Sequence changes in a nanobody against an Actinomycetes NIPSNAP domain-containing protein

Target: MIAELRFYTITPGHTQALLDQFTNTSLPLFAKHGIAAGGPWLRRLTKGEQLVYLLEFADEDDRQRRWTAFREDPEWREVVASGAGQVPHVAGSEIVELIR

Starting nanobody binder, numbered sequentially: QVQLVESGGGLVQPGGSLRLSCAASGFDFSDSYMNWYRQVPGQGLEWVTSIDDEGKIKYADSVKGRFTVSRDNPKSTVSLQMNSLKPEDTGVYYCMAFDLRRDGSYHWGQGTQVTVSS

Computed backbone of the complex, before any changes:
């Protein structure tokens, strides 16, 4: 089992917008592609917040297959395209890989 | 480690040209959406242009016809040709990558200064 613990640094003022996008768009897309998701959680920082969530994969082949399908999904690509011309909700990211 | 390094900024007179370059490493560049943003003095961050992994391009209205974005996937670079520069184009220009595959997140360069002044 491989897990990705993901941290998104939230653009100031964008917390609710990012939570809405994650709940209404990201989580359904993860489910569509069979990616088990945990969270989301908010992590408070000295200045600002992070969105934290967990993704799980059976093994490396499963992870590569799921992410490839996700990247090619026209629904996901439209989400990314519709964000063009806007200040992004995410100002930075970190991924921690966990293995069992 | 992901890195984006912008270059090509400088001082130029109104009507002049500059070519910015952004060198990328540490991620699958060919699977990314590449973007240029600018921080204009006295304003917030402003989107300039995007070029997706298939080469589809969008521009802000304020730069259409003057700016041209391009990408070179073998060299992992994105470039911004800026022509007919105006004082209002002055700012710090940032390259930003959105990794469609593994990160699902945004990677930013450190920026390059563009100053348009007589």
């Amino acid at each position: 089992m491989i897990a990705e613990l993901r941290f998104y640094t939230i653009t100031p003022g964008h917390t609710q917008a990012l939570l809405d996008q994650f709940t209404n768009t990201s989580l359904p897309l993860f489910a569509k592609h069979g990616i088990a998701a945990g969270g989301p959680w908010l992590r408070r920082l000295t200045k600002g917040e992070q969105l934290v969530y967990l993704l799980e994969f059976a093994d490396e082949d499963d992870r590569q297959r799921r992410w490839t399908a996700f990247r090619e999904d026209p629904e996901w690509r439209e989400v990314v395209a519709s964000g063009a011309g806007q200040v992004p909700h995410v100002a930075g990211s970190e991924i921690v890989e966990l293995i069992r | 480690q992901v890195q984006l390094v912008e270059s090509g900024g400088g001082l130029v007179q109104p009507g002049g040209s500059l070519r910015l370059s952004c060198a990328a490493s540490g991620f699958d560049f060919s699977d990314s959406y590449m973007n240029w943003y600018r921080q204009v003095p006295g304003q917030g961050l402003e989107w300039v242009t995007s070029i997706d992994d298939e080469g589809k391009i969008k521009y802000a209205d304020s730069v259409k016809g003057r700016f041209t974005v391009s990408r070179d996937n073998p060299k992992s670079t994105v470039s911004l040709q800026m022509n007919s520069l105006k004082p209002e184009d002055t700012g710090v220009y940032y390259c930003m990558a959105f990794d469609l595959r593994r990160d699902g997140s945004y990677h930013w360069g450190q920026g390059t200064q563009v100053t348009v002044s007589s």

All structures and effects of sequence changes are inferred from computer predictions, not measured.

Design 1. F98W/G104P alters CDR3, where F98 packs against target W76 and V80 and G104 grazes target Y8. With these changes, the binder is predicted to underperform the starting baseline. No reliable pose emerges, so the contacts offer no explanation.

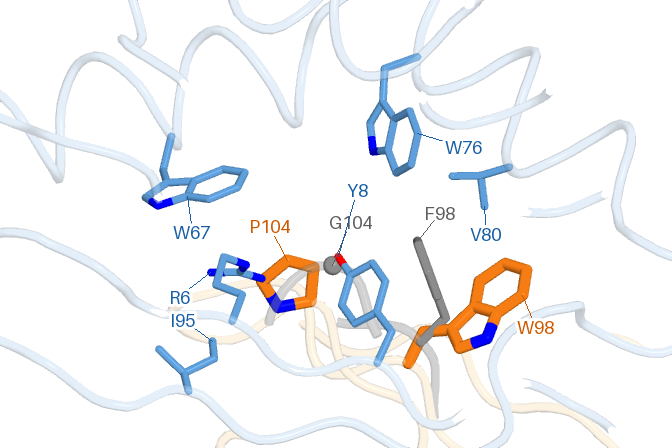
F98W/G104P near target Y8, W76 and V80, with old side chains gray, new ones orange and target residues blue. Only one of the repeated predictions is pictured each time, with dashes for its possible hydrogen bonds; the text counts only contacts that most of the models share.

Design 2. E54R/D103G replaces CDR2's E54, which grazes target R77, and CDR3's D103, whose backbone hydrogen-bonds to target Y8. The pair greatly strengthens the predicted interaction and becomes the baseline. G103 lightly touches target R6, W67, F70 and W76, while R54 sits near the like-charged R77. Removing a carboxylate from aromatic surroundings may be the benefit.

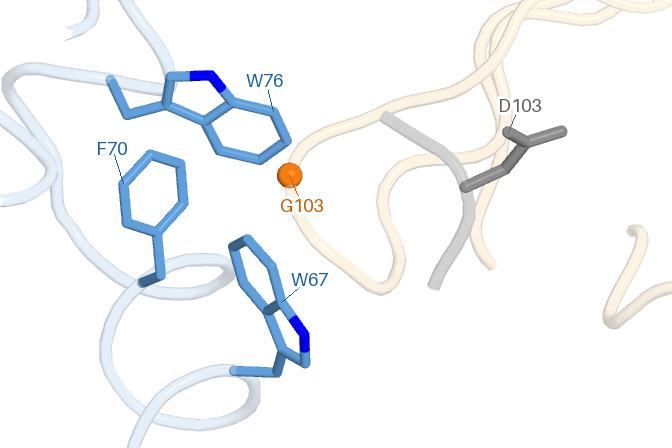
D103G beside target W67, F70 and W76, with the old binder overlaid on the new pose.

Design 3. D53N/F98W/R102Y changes F98 and two salt-bridging residues: D53 pairs with target R77, and CDR3's R102 with target E4. Per the model, recognition is probably severely impaired. As in the earlier F98W design, no dependable pose forms, so tryptophan may fit poorly, although the lost charges could also matter.

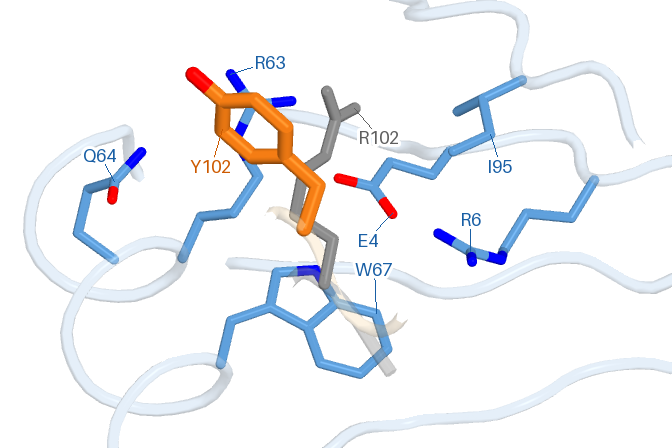
R102Y with target E4, R6, R63 and W67.

Design 4. G104M/S105G replaces G104, whose backbone hydrogen-bonds to target R6, and S105, which skims target S93. The predicted verdict is a much poorer binder. M104 packs against target Y8, F30 and W76, but binder R102 loses its packing on target W67 and I95. The loop may be settling less favorably.

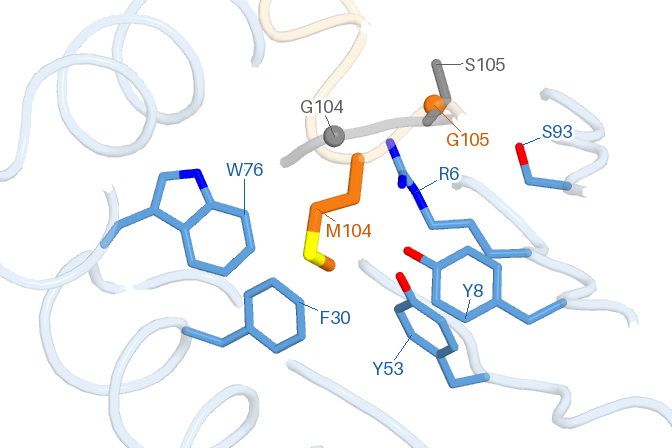
G104M/S105G among target Y8, F30, W76 and S93.

Design 5. R102I/G103F removes the bridge to target E4 and enlarges the glycine beside the target's aromatic residues. The computed result is a large regression. F103 packs against target S26, F30, W67, F70 and W76, while I102 makes little contact. The added packing apparently cannot offset losing the arginine, glycine's flexibility, or both.

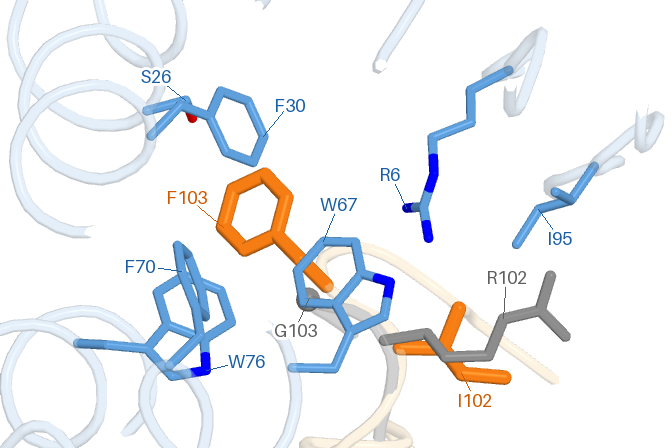
R102I/G103F with target R6, F30, W67, F70 and W76.

Design 6. D31I/L100V changes CDR1's D31, salt-bridged to target R71, and CDR3's L100, packed against target W76. This binder is predicted to fall far below the baseline. Both new residues pack against R71. Losing the bridge or leucine's reach to W76 could be responsible.

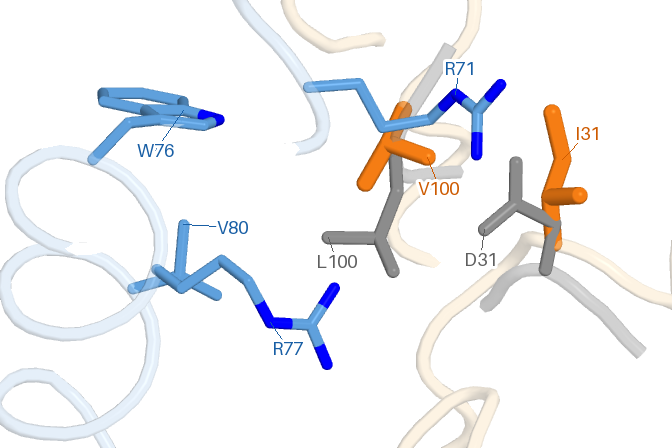
D31I/L100V near target R71 and W76.

Design 7. S50V/F98R alters CDR2's S50, which brushes target A84, and F98, which lies against target W76 and V80. The changes sharply weaken the modelled interaction. V50 packs against A84, but R98 retains only V80, and binder R102 loses its salt bridge. A charge probably suits this hydrophobic patch poorly.

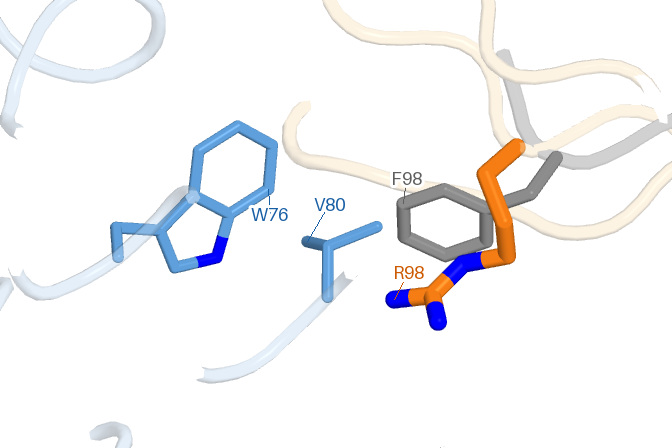
F98R beside target W76 and V80.

Design 8. Y33W/R101S/G104M replaces CDR1's Y33, packed against target V80; R101, which grazes target R71; and G104, backbone-bonded to target R6. Per the model, recognition probably improves, making this the baseline. W33 spans target R77, V80 and A81, and S101's backbone bonds to R71. M104 bonds to target R6 and Y8 and packs against W76 and V80. Broader coverage of the target helix may help. Since G104M also appears in design 4, its value may depend on the accompanying changes.

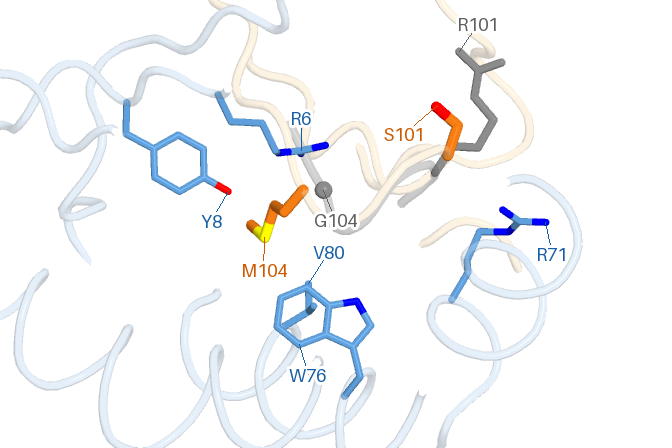
R101S/G104M with target R6, Y8, R71, W76 and V80.

Design 9. F98L/M104L changes two residues that pack against target V80, with M104 also contacting R6, Y8 and W76. The predicted verdict is an improved binder, and both changes are carried forward. L98 only grazes V80, while L104 keeps the Y8 backbone bond and W76 packing. Contacts decrease, so they do not explain the gain.

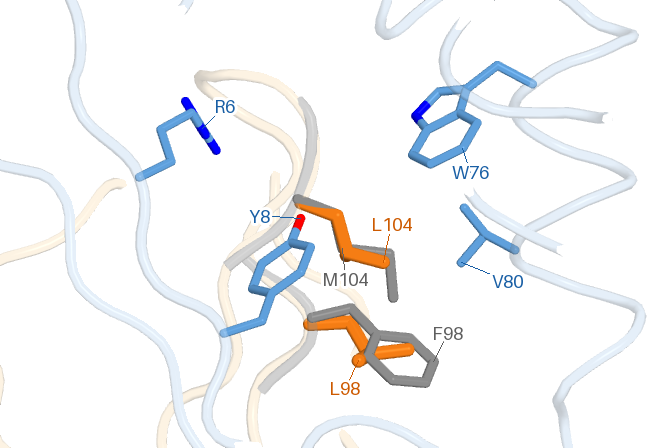
F98L/M104L near target Y8, W76 and V80.

Design 10. D53M/G103T replaces the partner of target R77 and the glycine near target W67, F70 and W76. The prediction is a steep decline. M53 scarcely touches R77, and T103 contacts target R6 and I95. Binder R102 also loses its bridge to target E4, suggesting that a branched neighbor disturbs the loop.

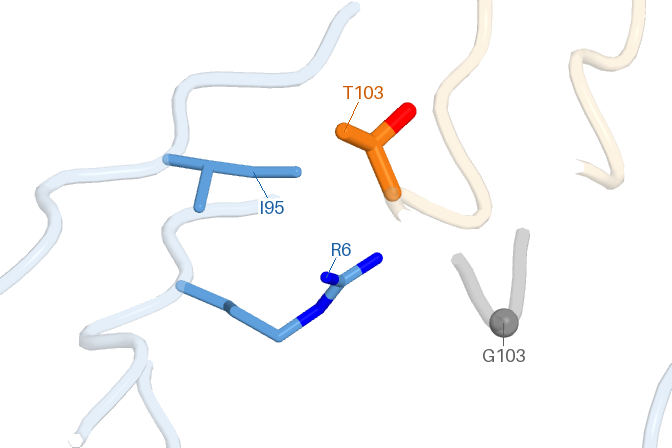
G103T near target R6 and I95, with the old binder overlaid on the new pose.

Design 11. R102I/L104Y changes the residues contacting target E4 and W67, and target Y8 and W76, respectively. With both in place, the binder is expected to perform far worse than the baseline. Y104 preserves leucine's contacts, whereas I102 loses E4 and W67 and packs against target I95. Position 102 is therefore the likelier cause.

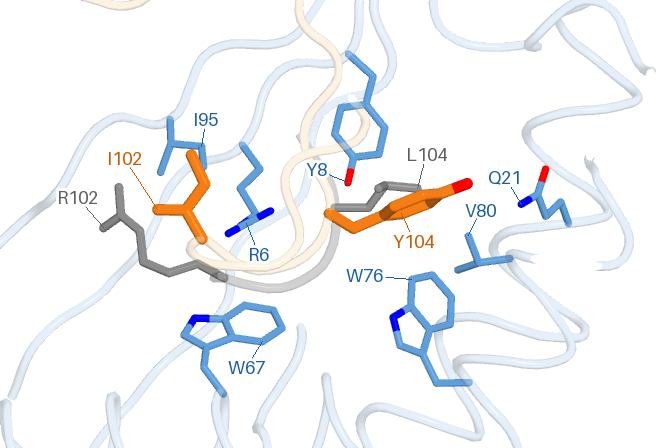
R102I/L104Y with target R6, Y8, W76 and I95.

Design 12. D53Q/K58R alters CDR2, where D53 pairs with target R77 and K58 skims target A81 and A84. The pair weakens the predicted interaction. R58 packs against A84, but Q53 hardly reaches R77, and binder W33 and R54 stop packing against it. The aspartate may hold R77 in place for them.

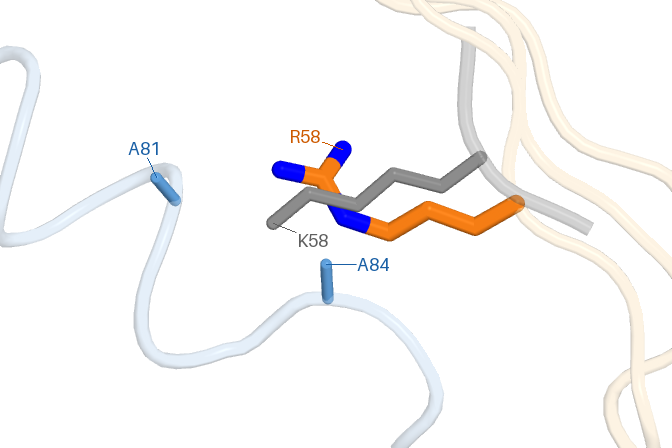
K58R beside target A81 and A84.

Design 13. K58Y/R102E/Y106I changes the lightly contacting K58, the partner of target E4, and CDR3's Y106, which packs against target Y8, P88 and V90. The model suggests that recognition is impaired. Y58 remains peripheral, E102 faces the like-charged E4, and I106 packs only against V90. Repulsion and reduced packing may both contribute.

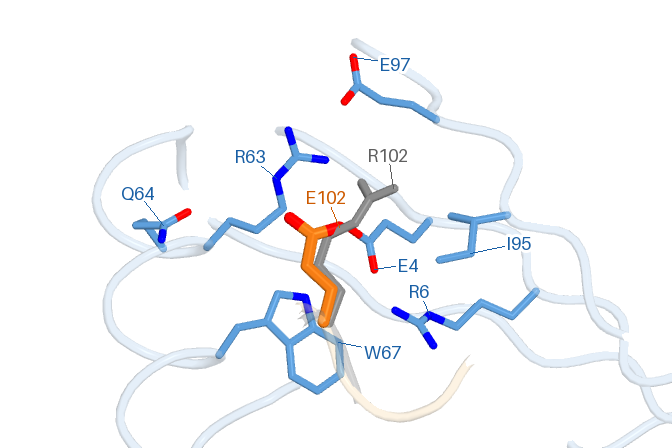
R102E with target E4, R6, R63 and W67.

Design 14. R102K/Y106L again replaces the residues contacting target E4 and target Y8, P88 and V90. The computed verdict is a poorer binder. K102 keeps its charge near target R63 but forms no bridge to E4, and L106 loses Y8. Either shorter side chain may lack the necessary reach.

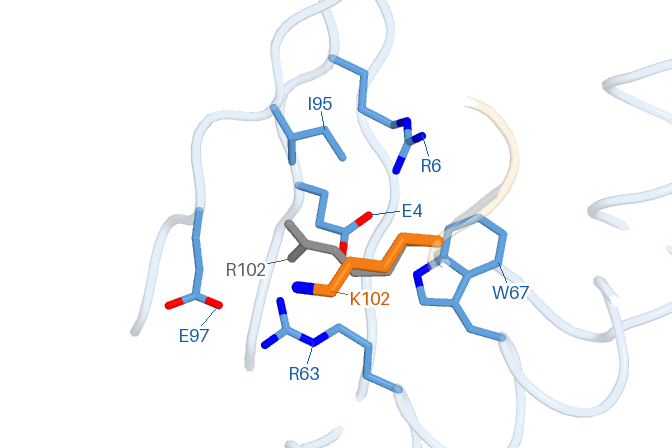
R102K with target E4, R6, R63 and W67.

Design 15. D53A/Y106F removes the carboxylate facing target R77 and the hydroxyl from the ring against target Y8, P88 and V90. The modelled result is a large regression. F106 retains tyrosine's contacts, but A53 has no stable contact, and binder R54 loses its bridge to target E72. This points toward D53A.

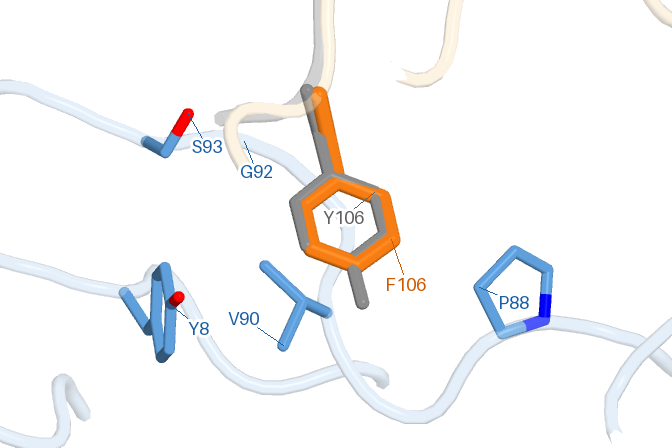
Y106F among target Y8, P88, V90 and S93.

Design 16. R102Y/G103L replaces the arginine bridging to target E4 and its neighboring glycine. With these changes, the binder is predicted to trail the baseline by a wide margin. Both new residues merely graze target R6, and binder S101 and L104 lose their backbone bonds to the target. The added bulk probably displaces CDR3.

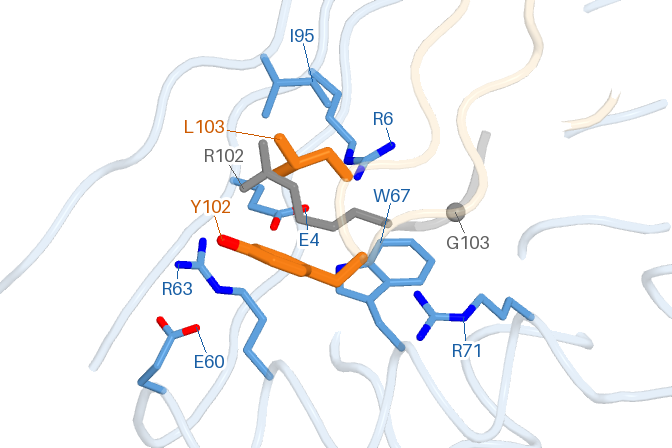
R102Y/G103L near target E4, R6 and W67.

Design 17. D31R/R54Y changes the residues salt-bridged to target R71 and E72, respectively. The predicted interaction is essentially unaltered, and the baseline stays. R31 packs against R71 despite their like charges, while Y54 hydrogen-bonds to E72 and packs against target R77. Neither bridge appears essential.

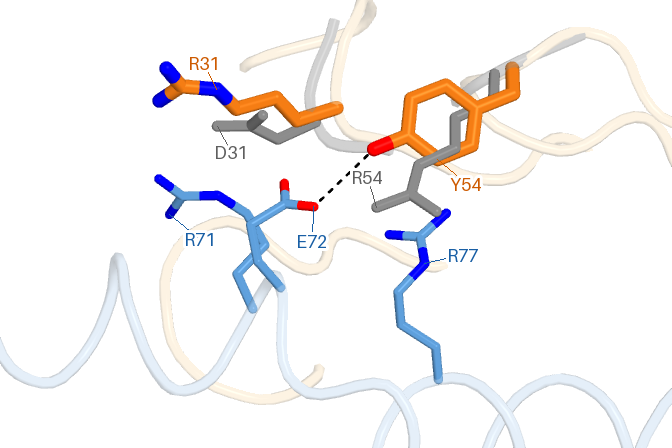
D31R/R54Y with target R71, E72 and R77.

Design 18. D31F/R102N replaces the partners of target R71 and E4. Per the model, recognition probably remains intact, and the baseline is retained. F31 packs against R71, and N102 preserves the backbone bond to target R6 and packing against W67. Losing the E4 bridge may be offset by relieving repulsion from target R63.

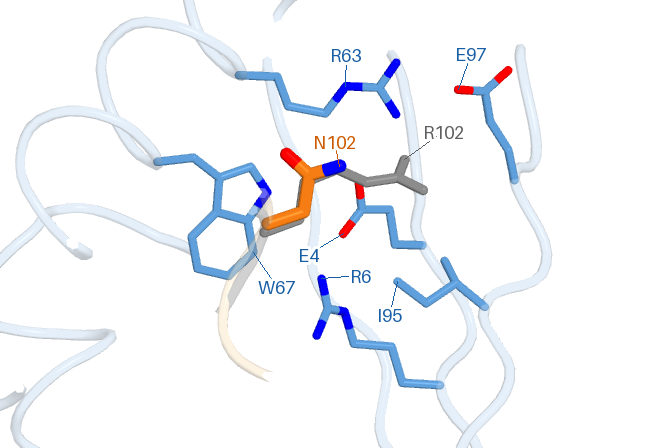
R102N with target E4, R6, R63 and W67.

The best binder is design 9, which carries Y33W/E54R/F98L/R101S/D103G/G104L. It is predicted to be far better than the start and has a confidently modelled interface.

Final sequence: QVQLVESGGGLVQPGGSLRLSCAASGFDFSDSWMNWYRQVPGQGLEWVTSIDDRGKIKYADSVKGRFTVSRDNPKSTVSLQMNSLKPEDTGVYYCMALDLSRGLSYHWGQGTQVTVSS

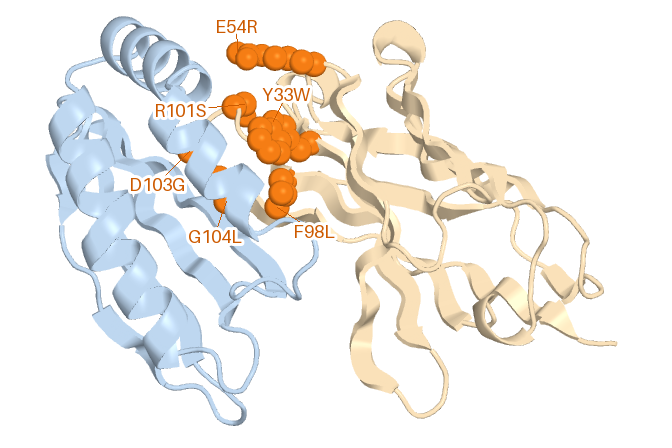
The final complex, with the target pale blue, the binder pale orange and changed side chains as orange spheres.

The predictions favor a binder that grips the target's helical R71–A81 region while CDR3 makes backbone bonds to target R6, Y8 and S93. Because all changes were combined, individual preferences remain inferences. At the helices, they favor aspartate at binder position 53 facing target R77, tryptophan at 33 over V80, serine at 101, and leucines at 98, 100 and 104. Near the strands, they favor glycine at 103, tyrosine at 106, and arginine or possibly asparagine at 102. Framework residues Y37, W47 and W108, never varied, contact the target's G85–A91 stretch. Position 54 accepts arginine or tyrosine, and position 31 appears tolerant.

The predictions disfavor replacing D53 or G103, placing isoleucine or tyrosine at 102, and placing tryptophan or arginine at 98. Extra hydrophobic packing is not expected to help if it disturbs the fit of CDR3.